# Mutations in a minibinder against a Burkholderiaceae AMP-binding protein

The target is an AMP-binding protein from Burkholderiaceae.

Target sequence: AEPVFRGFERHAAAYPDDIALVFGDSCVSYGELNARANGLAHWLINQGIGIESKVGIAAERSIELVVALFAIMKAGAAYVPLDPSYPADRLAAMQQDGGIVLALCQSGVALPEVENVKHVTLDASRHDERNPEIELHGANLAYVIFTSGSTGRPKGVGNRHDALFNRLTWMQQAYPL

Starting binder sequence: MKNPYALLILELLLSFDYPDYRVGINKKGDVVIFKEDEEVDEDEFNFLPEEESKELLEFVKGQ

Predicted complex (target, then binder):
């Protein structure tokens, strides 16, 4: 199976004016969402982010959050949710144990400082029409989430692109929206 | 409305906010958000509270 965002990219190219997201009084088309995701993805790539990288994301629900999630995956990396409401000790452990090299933080969101983890303010305003050309495979991770481990220290659980692709494709074929 | 990647977007949002929950489609064709128990049938699933589920679904309801 292909990475989960490839079908999204094809739809954005074919039907750029279709609405992908609604947030309050705002909406964003497939074309706009894809272009913004590409812009941030290219920036991430220029920072050295690529296949096997893990990038933290600390943000509230928003259009820019969704842009960031697609951008991290399009750069070839796995995203790591860092819910800002978690205690600082937990957020620090997640950054350390997650192997995160960079965390994108929504404006006004702060994470505890952790050695070797760069915090960058999330900027989802860049546009680029070109989808990144990376050699990503379905077996690569799409994201890593942390749960409470049996030892009390958070444990990262990865989910692969092919697992998501197969589940979502089956649901869409059986129950088209 | 036609939003063929709504389920992907929802899954990405769930991975952030509700990592123990998954998006699915019930036998009536409705999109549902639930915690899956691997050894029980569908009527034992823990559904995300209706208010939270509505908020998430609003993100992908296109025009």
């Amino acid at each position: 199976a292909e990475p989960v965002f490839r079908g999204f990219e094809r739809h954005a190219a074919a039907y750029p004016d279709d609405i992908a997201l609604v947030f309050g009084d705002s909406c964003v088309s497939y074309g706009e969402l894809n272009a913004r995701a590409n812009g941030l993805a290219h920036w991430l790539i220029n920072q050295g982010i690529g296949i096997e990288s893990k990038v933290g994301i600390a943000a509230e629900r928003s259009i820019e959050l969704v842009v960031a999630l697609f951008a991290i995956m399009k750069a070839g990396a796995a995203y790591v949710p860092l819910d800002p409401s978690y205690p600082a000790d937990r957020l620090a452990a997640m950054q350390q144990d997650g192997g995160i090299v960079l965390a994108l933080c929504q404006s006004g969101v702060a994470l505890p400082e952790v050695e070797n983890v760069k915090h960058v303010t999330l900027d989802a305003s860049r546009h680029d029409e070109r989808n990144p050309e990376i050699e990503l495979h379905g077996a690569n991770l799409a994201y890593v989430i942390f749960t409470s481990g049996s030892t009390g220290r958070p444990k990262g659980v990865g989910n692969r692109h092919d697992a998501l692709f197969n589940r979502l494709t089956w649901m869409q074929q059986a129950y088209p929206l | 409305m036609k939003n063929p990647y709504a389920l992907l977007i929802l899954e990405l949002l769930l991975s952030f906010d509700y990592p123990d929950y998954r998006v699915g489609i019930n036998k009536k064709g409705d999109v549902v958000i639930f915690k899956e128990d691997e050894e029980v049938d569908e009527d034992e699933f823990n559904f995300l509270p209706e208010e939270e589920s509505k908020e998430l679904l609003e993100f992908v309801k296109g025009q």

All structures and binding outcomes here are computed predictions, with no experimental measurement behind them.

## Step 1: L12->V

Binder L12, in the first helix, packs against target L69, F70, M73 and Y79. Put simply, L12->V is predicted to make the binder stick far less tightly, and the starting design remains the baseline. No reliable pose emerges. Valine is probably too short to fill this hydrophobic pocket, and its branching suits a helix poorly.

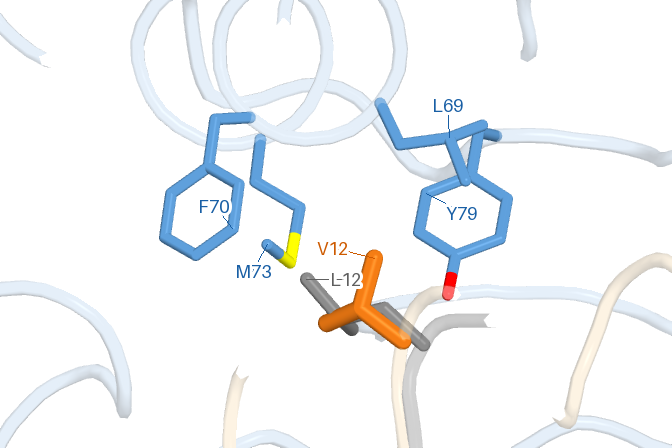
L12->V beside target L69, F70, M73 and Y79, with the old side chain gray, the new one orange and target residues blue. Here and below, any dashes link polar atoms that lie close in one sampled model; some don't hold up in repeat predictions, and the text doesn't count them.

## Step 2: S15->W

One turn along, binder S15 hydrogen-bonds to target Y79 and rests against Y79 and Y143. After S15->W, the binder shows a large predicted loss in affinity, and the baseline stands. The complex cannot be placed with confidence. Tryptophan removes the hydroxyl and likely overcrowds the site.

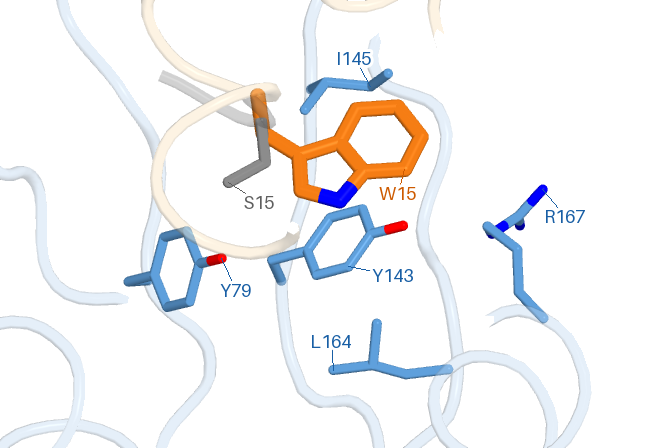
S15->W among target Y79, Y143, I145, L164 and R167.

## Step 3: L13->N

Binder L13, on the same helix, touches target V66. According to the prediction, the L13->N variant binds far worse than the baseline, so leucine stays. No dependable pose is found, perhaps because a polar amide is costly to bury against valine.

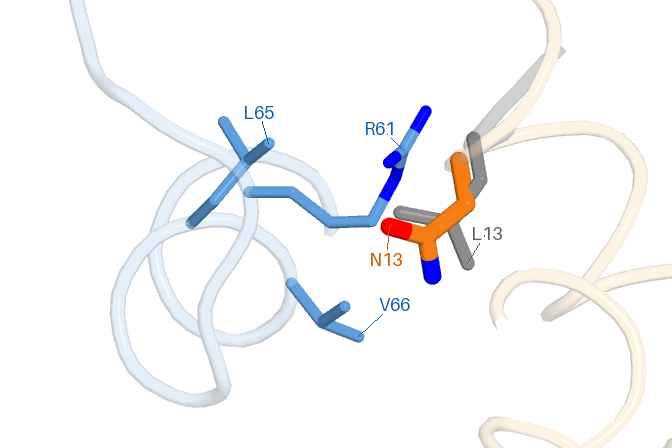
L13->N near target R61, L65 and V66.

## Step 4: L7->Y

Binder L7, early in the helix, contacts target M171. The L7->Y variant is predicted to engage the target more strongly and becomes the baseline. Tyrosine reaches target M171, Q172 and L177 and hydrogen-bonds to the Y175 backbone. The larger ring plausibly covers this patch better, although the binder also shifts, changing contacts elsewhere.

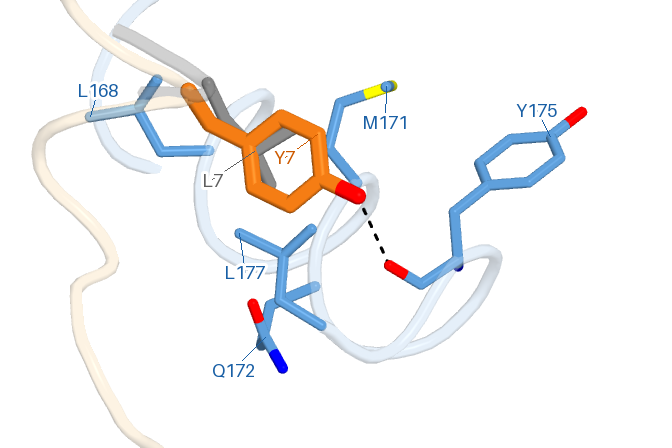
L7->Y with target L168, M171, Q172, Y175 and L177.

## Step 5: F59->V

In the shifted pose, binder F59 in the second helix lies against target R167, with a backbone hydrogen bond to it. Calculations indicate that F59->V is roughly neutral toward complex formation, and it is not retained. Valine still touches R167 without that bond, suggesting that neither ring nor bond is essential.

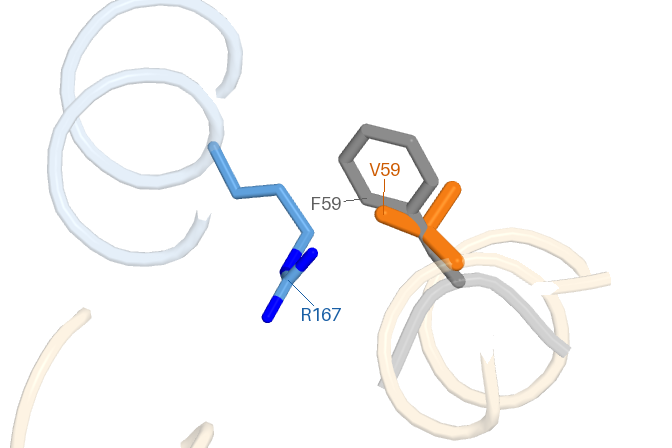
F59->V beside target R167.

## Step 6: L13->M and F47->Y

Binder L13 now touches target R61 and V66, its backbone bonding to R61, while binder loop residue F47 meets target M171 and Y175. Under these mutations, the predicted interface becomes neither stronger nor weaker, and the baseline is unchanged. The pose shifts: M13 keeps both packing partners, while Y47 has no stable contact. Position 13 seems to accept another nonpolar chain, though the paired effects could offset each other.

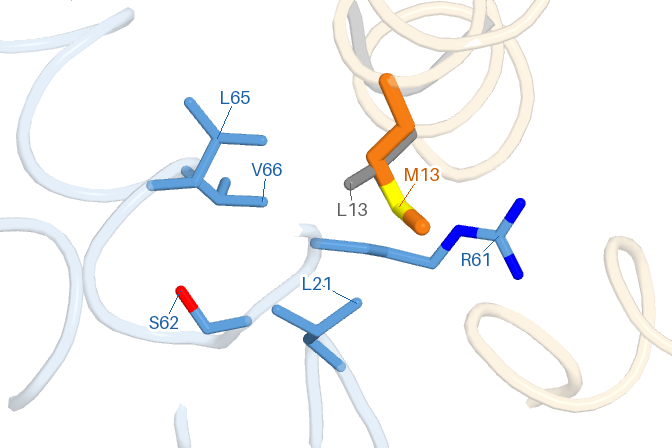
L13->M near target L21, R61, S62, L65 and V66.

## Step 7: Y7->L and V32->L

Binder Y7 covers target M171, Q172 and L177 and bonds to Y175; binder V32, in the second strand, touches target V22. Put simply, the pair is predicted to loosen binding, and both are discarded. In a shifted pose, L7 keeps the packing but loses the Y175 bond, and L32 makes no lasting contact. The reversal at position 7 fits step 4, but either mutation could contribute.

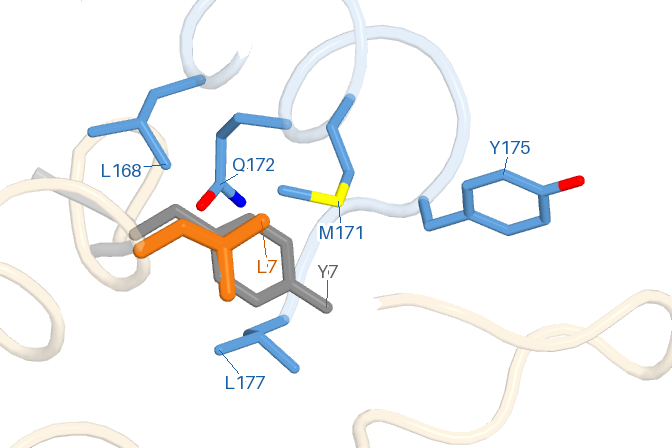
Y7->L with target L168, M171, Q172, Y175 and L177.

## Step 8: L56->V

Binder L56, in the second helix, rests on target M171. After L56->V, the binder shows a predicted gain in affinity and becomes the baseline. Valine touches target R167 as well as M171, so the shorter side chain may let this helix settle more snugly.

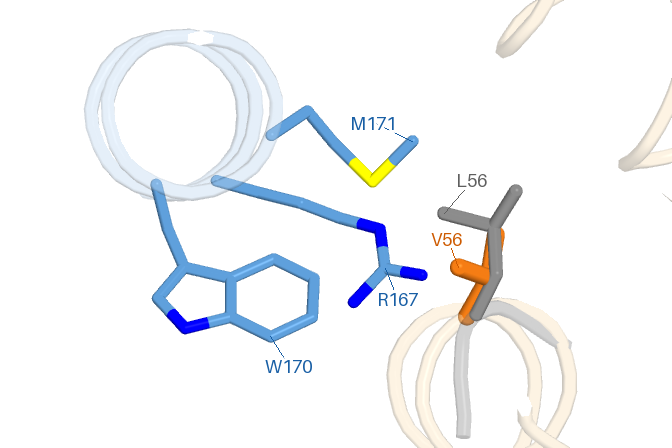
L56->V near target R167, W170 and M171.

## Step 9: Y5->V

Binder Y5, near the start of the first helix, packs against target G7, F8, H11 and Y30, hydrogen-bonding to G7 and Y30. According to the prediction, Y5->V binds far worse, so tyrosine stays. Valine loses G7 and both bonds, the pose moves, and binder N3 and P4 also lose contacts. The broad ring probably anchors this end of the helix.

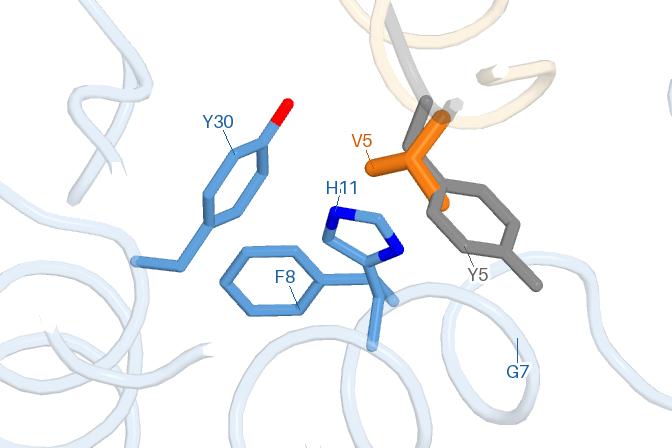
Y5->V among target G7, F8, H11 and Y30.

## Step 10: E11->N

Midway along the helix, binder E11 lies against target L164, R167 and L168 and forms a salt bridge with R167. The E11->N variant is predicted to engage the target far less strongly and is rejected. Its placement is uncertain. Asparagine lacks the charge and, perhaps more importantly, the length to cover the leucines.

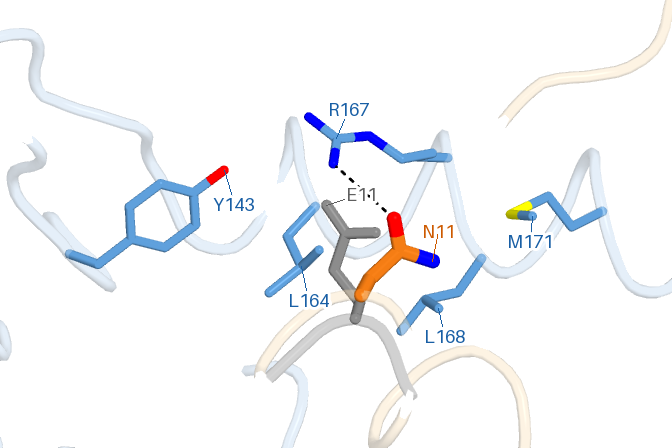
E11->N near target Y143, L164, R167, L168 and M171.

## Step 11: E11->F and Y18->D

Binder E11 retains those contacts, while binder loop residue Y18 touches target E60, R61 and P84. Calculations indicate that E11->F with Y18->D favors complex formation, and both enter the baseline. F11 packs against target L164 and R167, so the salt bridge is dispensable in this combination. D18 hydrogen-bonds to the target R61 backbone and, through its own backbone, to D83, despite the like charge of nearby E60. Nonpolar packing and loop bonding may both help, but their effects cannot be separated.

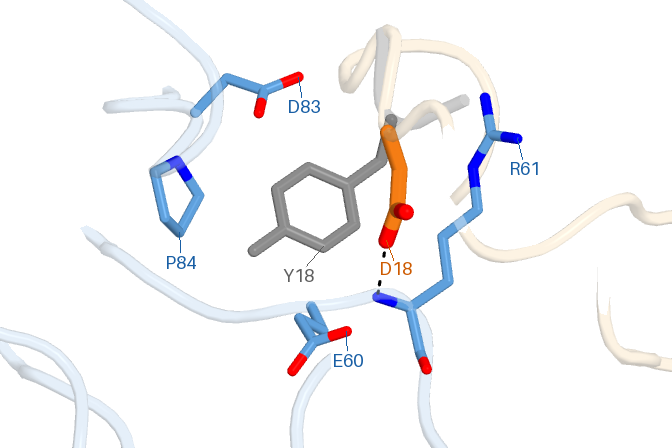
Y18->D beside target E60, R61, D83 and P84.

## Step 12: V31->M and F59->D

Binder V31, in the second strand, touches target L21 and pairs backbones with V22; binder F59 lies on target R167. Under V31->M and F59->D, the predicted interface becomes far weaker, and neither is kept. No trustworthy pose results. Methionine may disturb the strand pairing, or aspartate may suit poorly a position that accepts phenylalanine and valine.

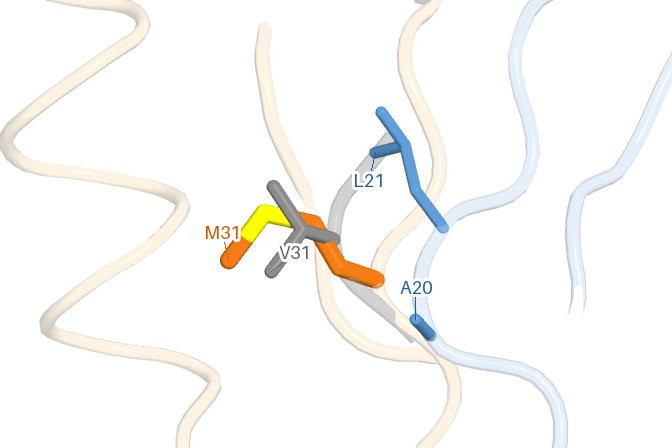
V31->M beside target A20 and L21.

## Step 13: Y7->F

Binder Y7 packs against target M171, Q172 and L177 and bonds to the Y175 backbone. Put simply, Y7->F is predicted to leave the binder sticking about as tightly, so tyrosine remains. Phenylalanine keeps the packing and extends it to Y175 without the bond, implying that the ring matters more than the hydroxyl.

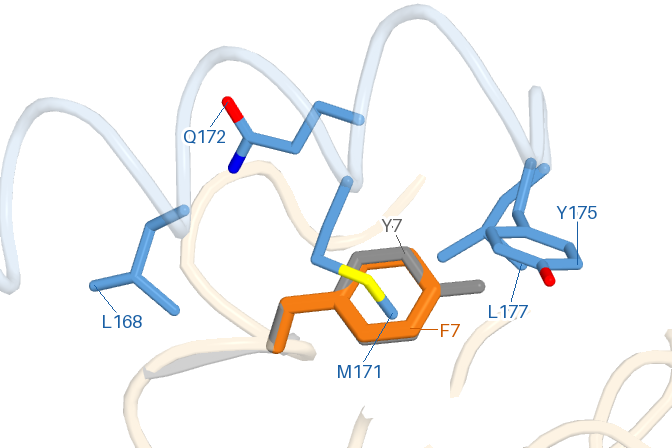
Y7->F with target L168, M171, Q172, Y175 and L177.

## Step 14: P4->Y

Binder P4 opens the first helix and touches target H11. After P4->Y, the binder shows a predicted loss in affinity, and proline is retained. Tyrosine instead meets target F165, L168 and Q172, while binder N3 loses its bonds to target A20 and Y30. The bulky ring apparently displaces the binder's tip.

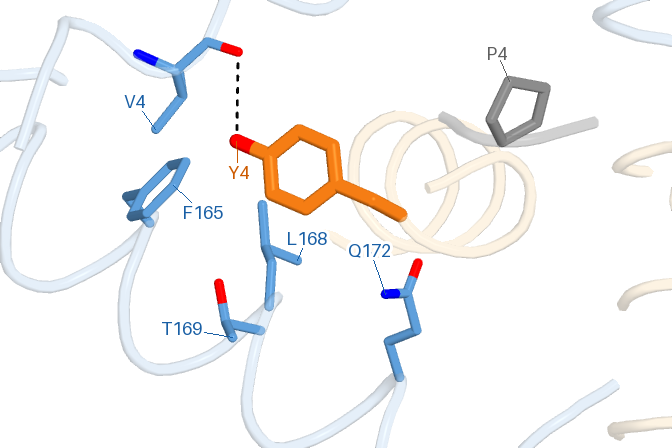
P4->Y near target V4, F165, L168, T169 and Q172, with the old binder overlaid on the new pose.

## Step 15: D18->K

Binder D18 touches target R61 and hydrogen-bonds to R61 and D83, close to E60. According to the prediction, D18->K binds far worse, leaving the baseline intact. Lysine only grazes R61, and binder F16 loses target L69. Although a positive charge might seem suited to E60, the loop likely benefits more from aspartate's short hydrogen-bond acceptor, and R61 may repel lysine.

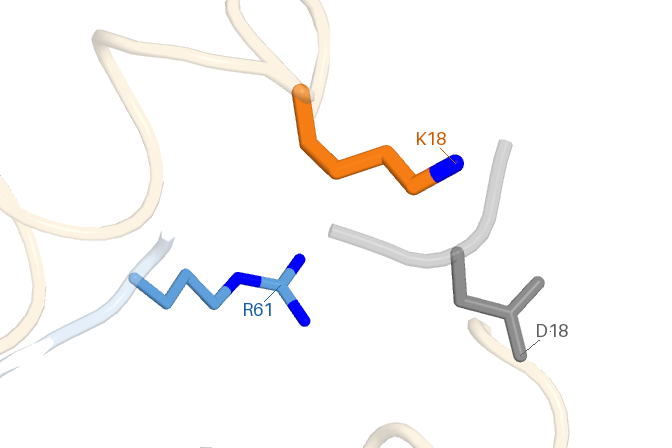
D18->K beside target R61, with the old binder overlaid on the new pose.

## Step 16: D30->R

Binder D30, in the second strand, contacts target V22. The D30->R variant is predicted to engage the target more strongly and becomes the baseline. Arginine touches target I19 as well as V22, while binder P4 moves from target H11 to L168 and Q172. No salt bridge appears, so the benefit may come from arginine's long aliphatic stem.

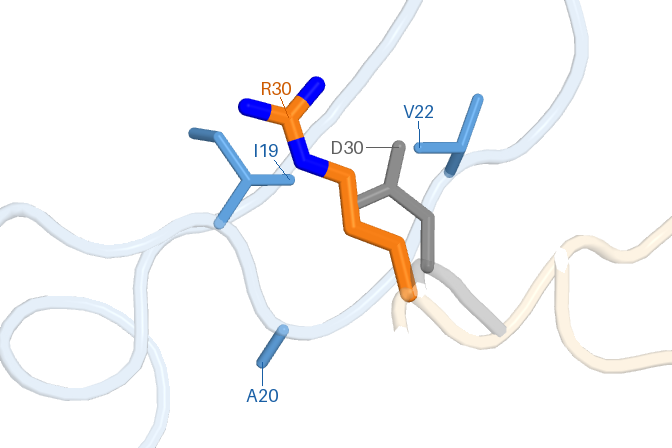
D30->R near target I19, A20 and V22.

## Step 17: K61->F

Binder K61, late in the second helix, only brushes target I145 and V157. Calculations indicate that K61->F disfavors complex formation, and lysine stays. Phenylalanine merely skims target R167, while binder P4 and S15 lose some packing. These marginal local contacts do not explain the result.

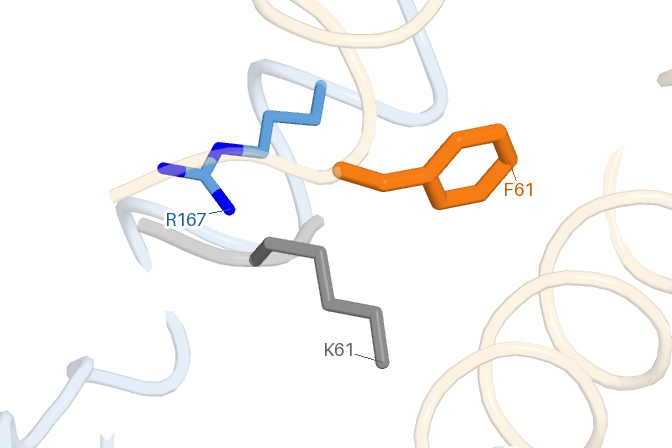
K61->F near target R167, with the old binder overlaid on the new pose.

## Step 18: Y21->D

Binder Y21, in the first strand, packs against target F23, E60 and R61, with a backbone bond to R61. Under Y21->D, the predicted interface becomes weaker, and the mutation is dropped. Aspartate holds no persistent contact, and binder D18 loses its bond to target R61. Losing the ring and adding negative charge near E60 probably both hurt.

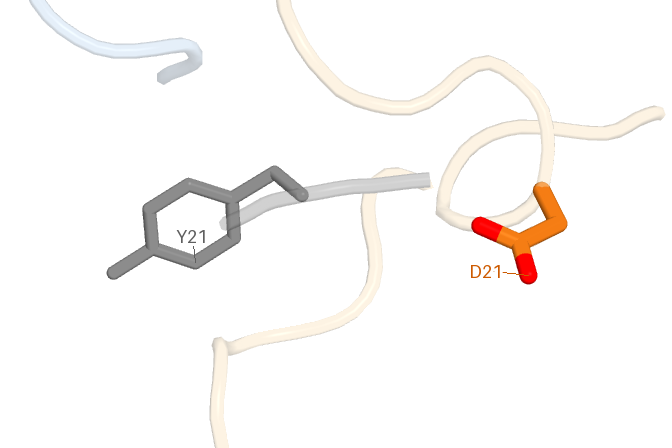
Y21->D, with the old binder overlaid on the new pose and no target residue close enough to draw.

## Step 19: F16->I

Just past the first helix, binder F16 sits among target I57, L65, L69, Y79 and P81, its backbone bonding to R61. Put simply, F16->I is predicted to make the binder stick far less tightly, and the baseline holds. Isoleucine reaches only L65 and P81, and the pose shifts. The pocket evidently favors a larger, flatter side chain.

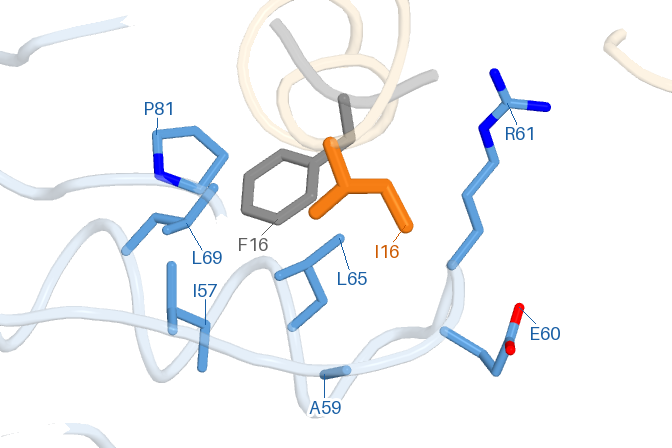
F16->I among target I57, A59, E60, R61, L65, L69 and P81.

## What the target wants from a binder

The best design carries L7->Y, E11->F, Y18->D, D30->R and L56->V. It is predicted to bind far better than the starting design, with a confidently modelled interface.

Final binder sequence: MKNPYAYLILFLLLSFDDPDYRVGINKKGRVVIFKEDEEVDEDEFNFLPEEESKEVLEFVKGQ

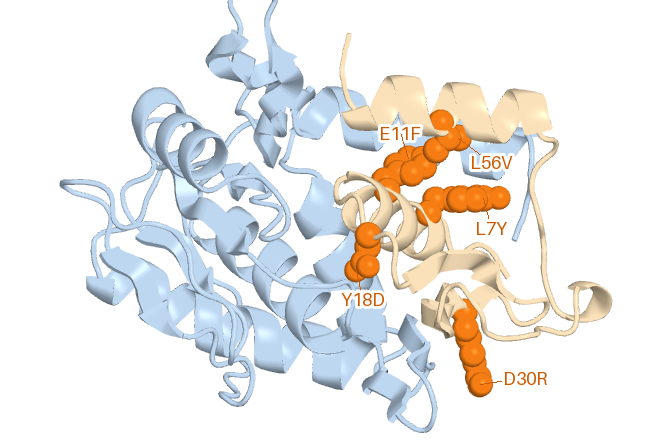
The final complex, with the target pale blue, the binder pale orange and side chains that differ from the start as orange spheres.

The predictions favor an interface built on the binder's first helix and following loop. Binder L12 and F16 fill the hydrophobic surface around target L69 and Y79, with a nonpolar residue at 13 against target V66 and a small serine at 15. Aromatic rings suit binder position 5 beside target F8 and H11, and position 7 beside M171 and L177. Binder F11, favored together with D18, covers target L164 and R167.

Around this core, the predictions favor binder P4 at the helix start, D18 and Y21 against target R61, R30 and the paired V31 strand along target V22, and a compact V56 on target M171. They argue against shrinking binder positions 5, 12 and 16, placing asparagine at 11 or 13, adding bulky rings at 4, 15 or 61, and introducing lysine at 18 or aspartate at 21.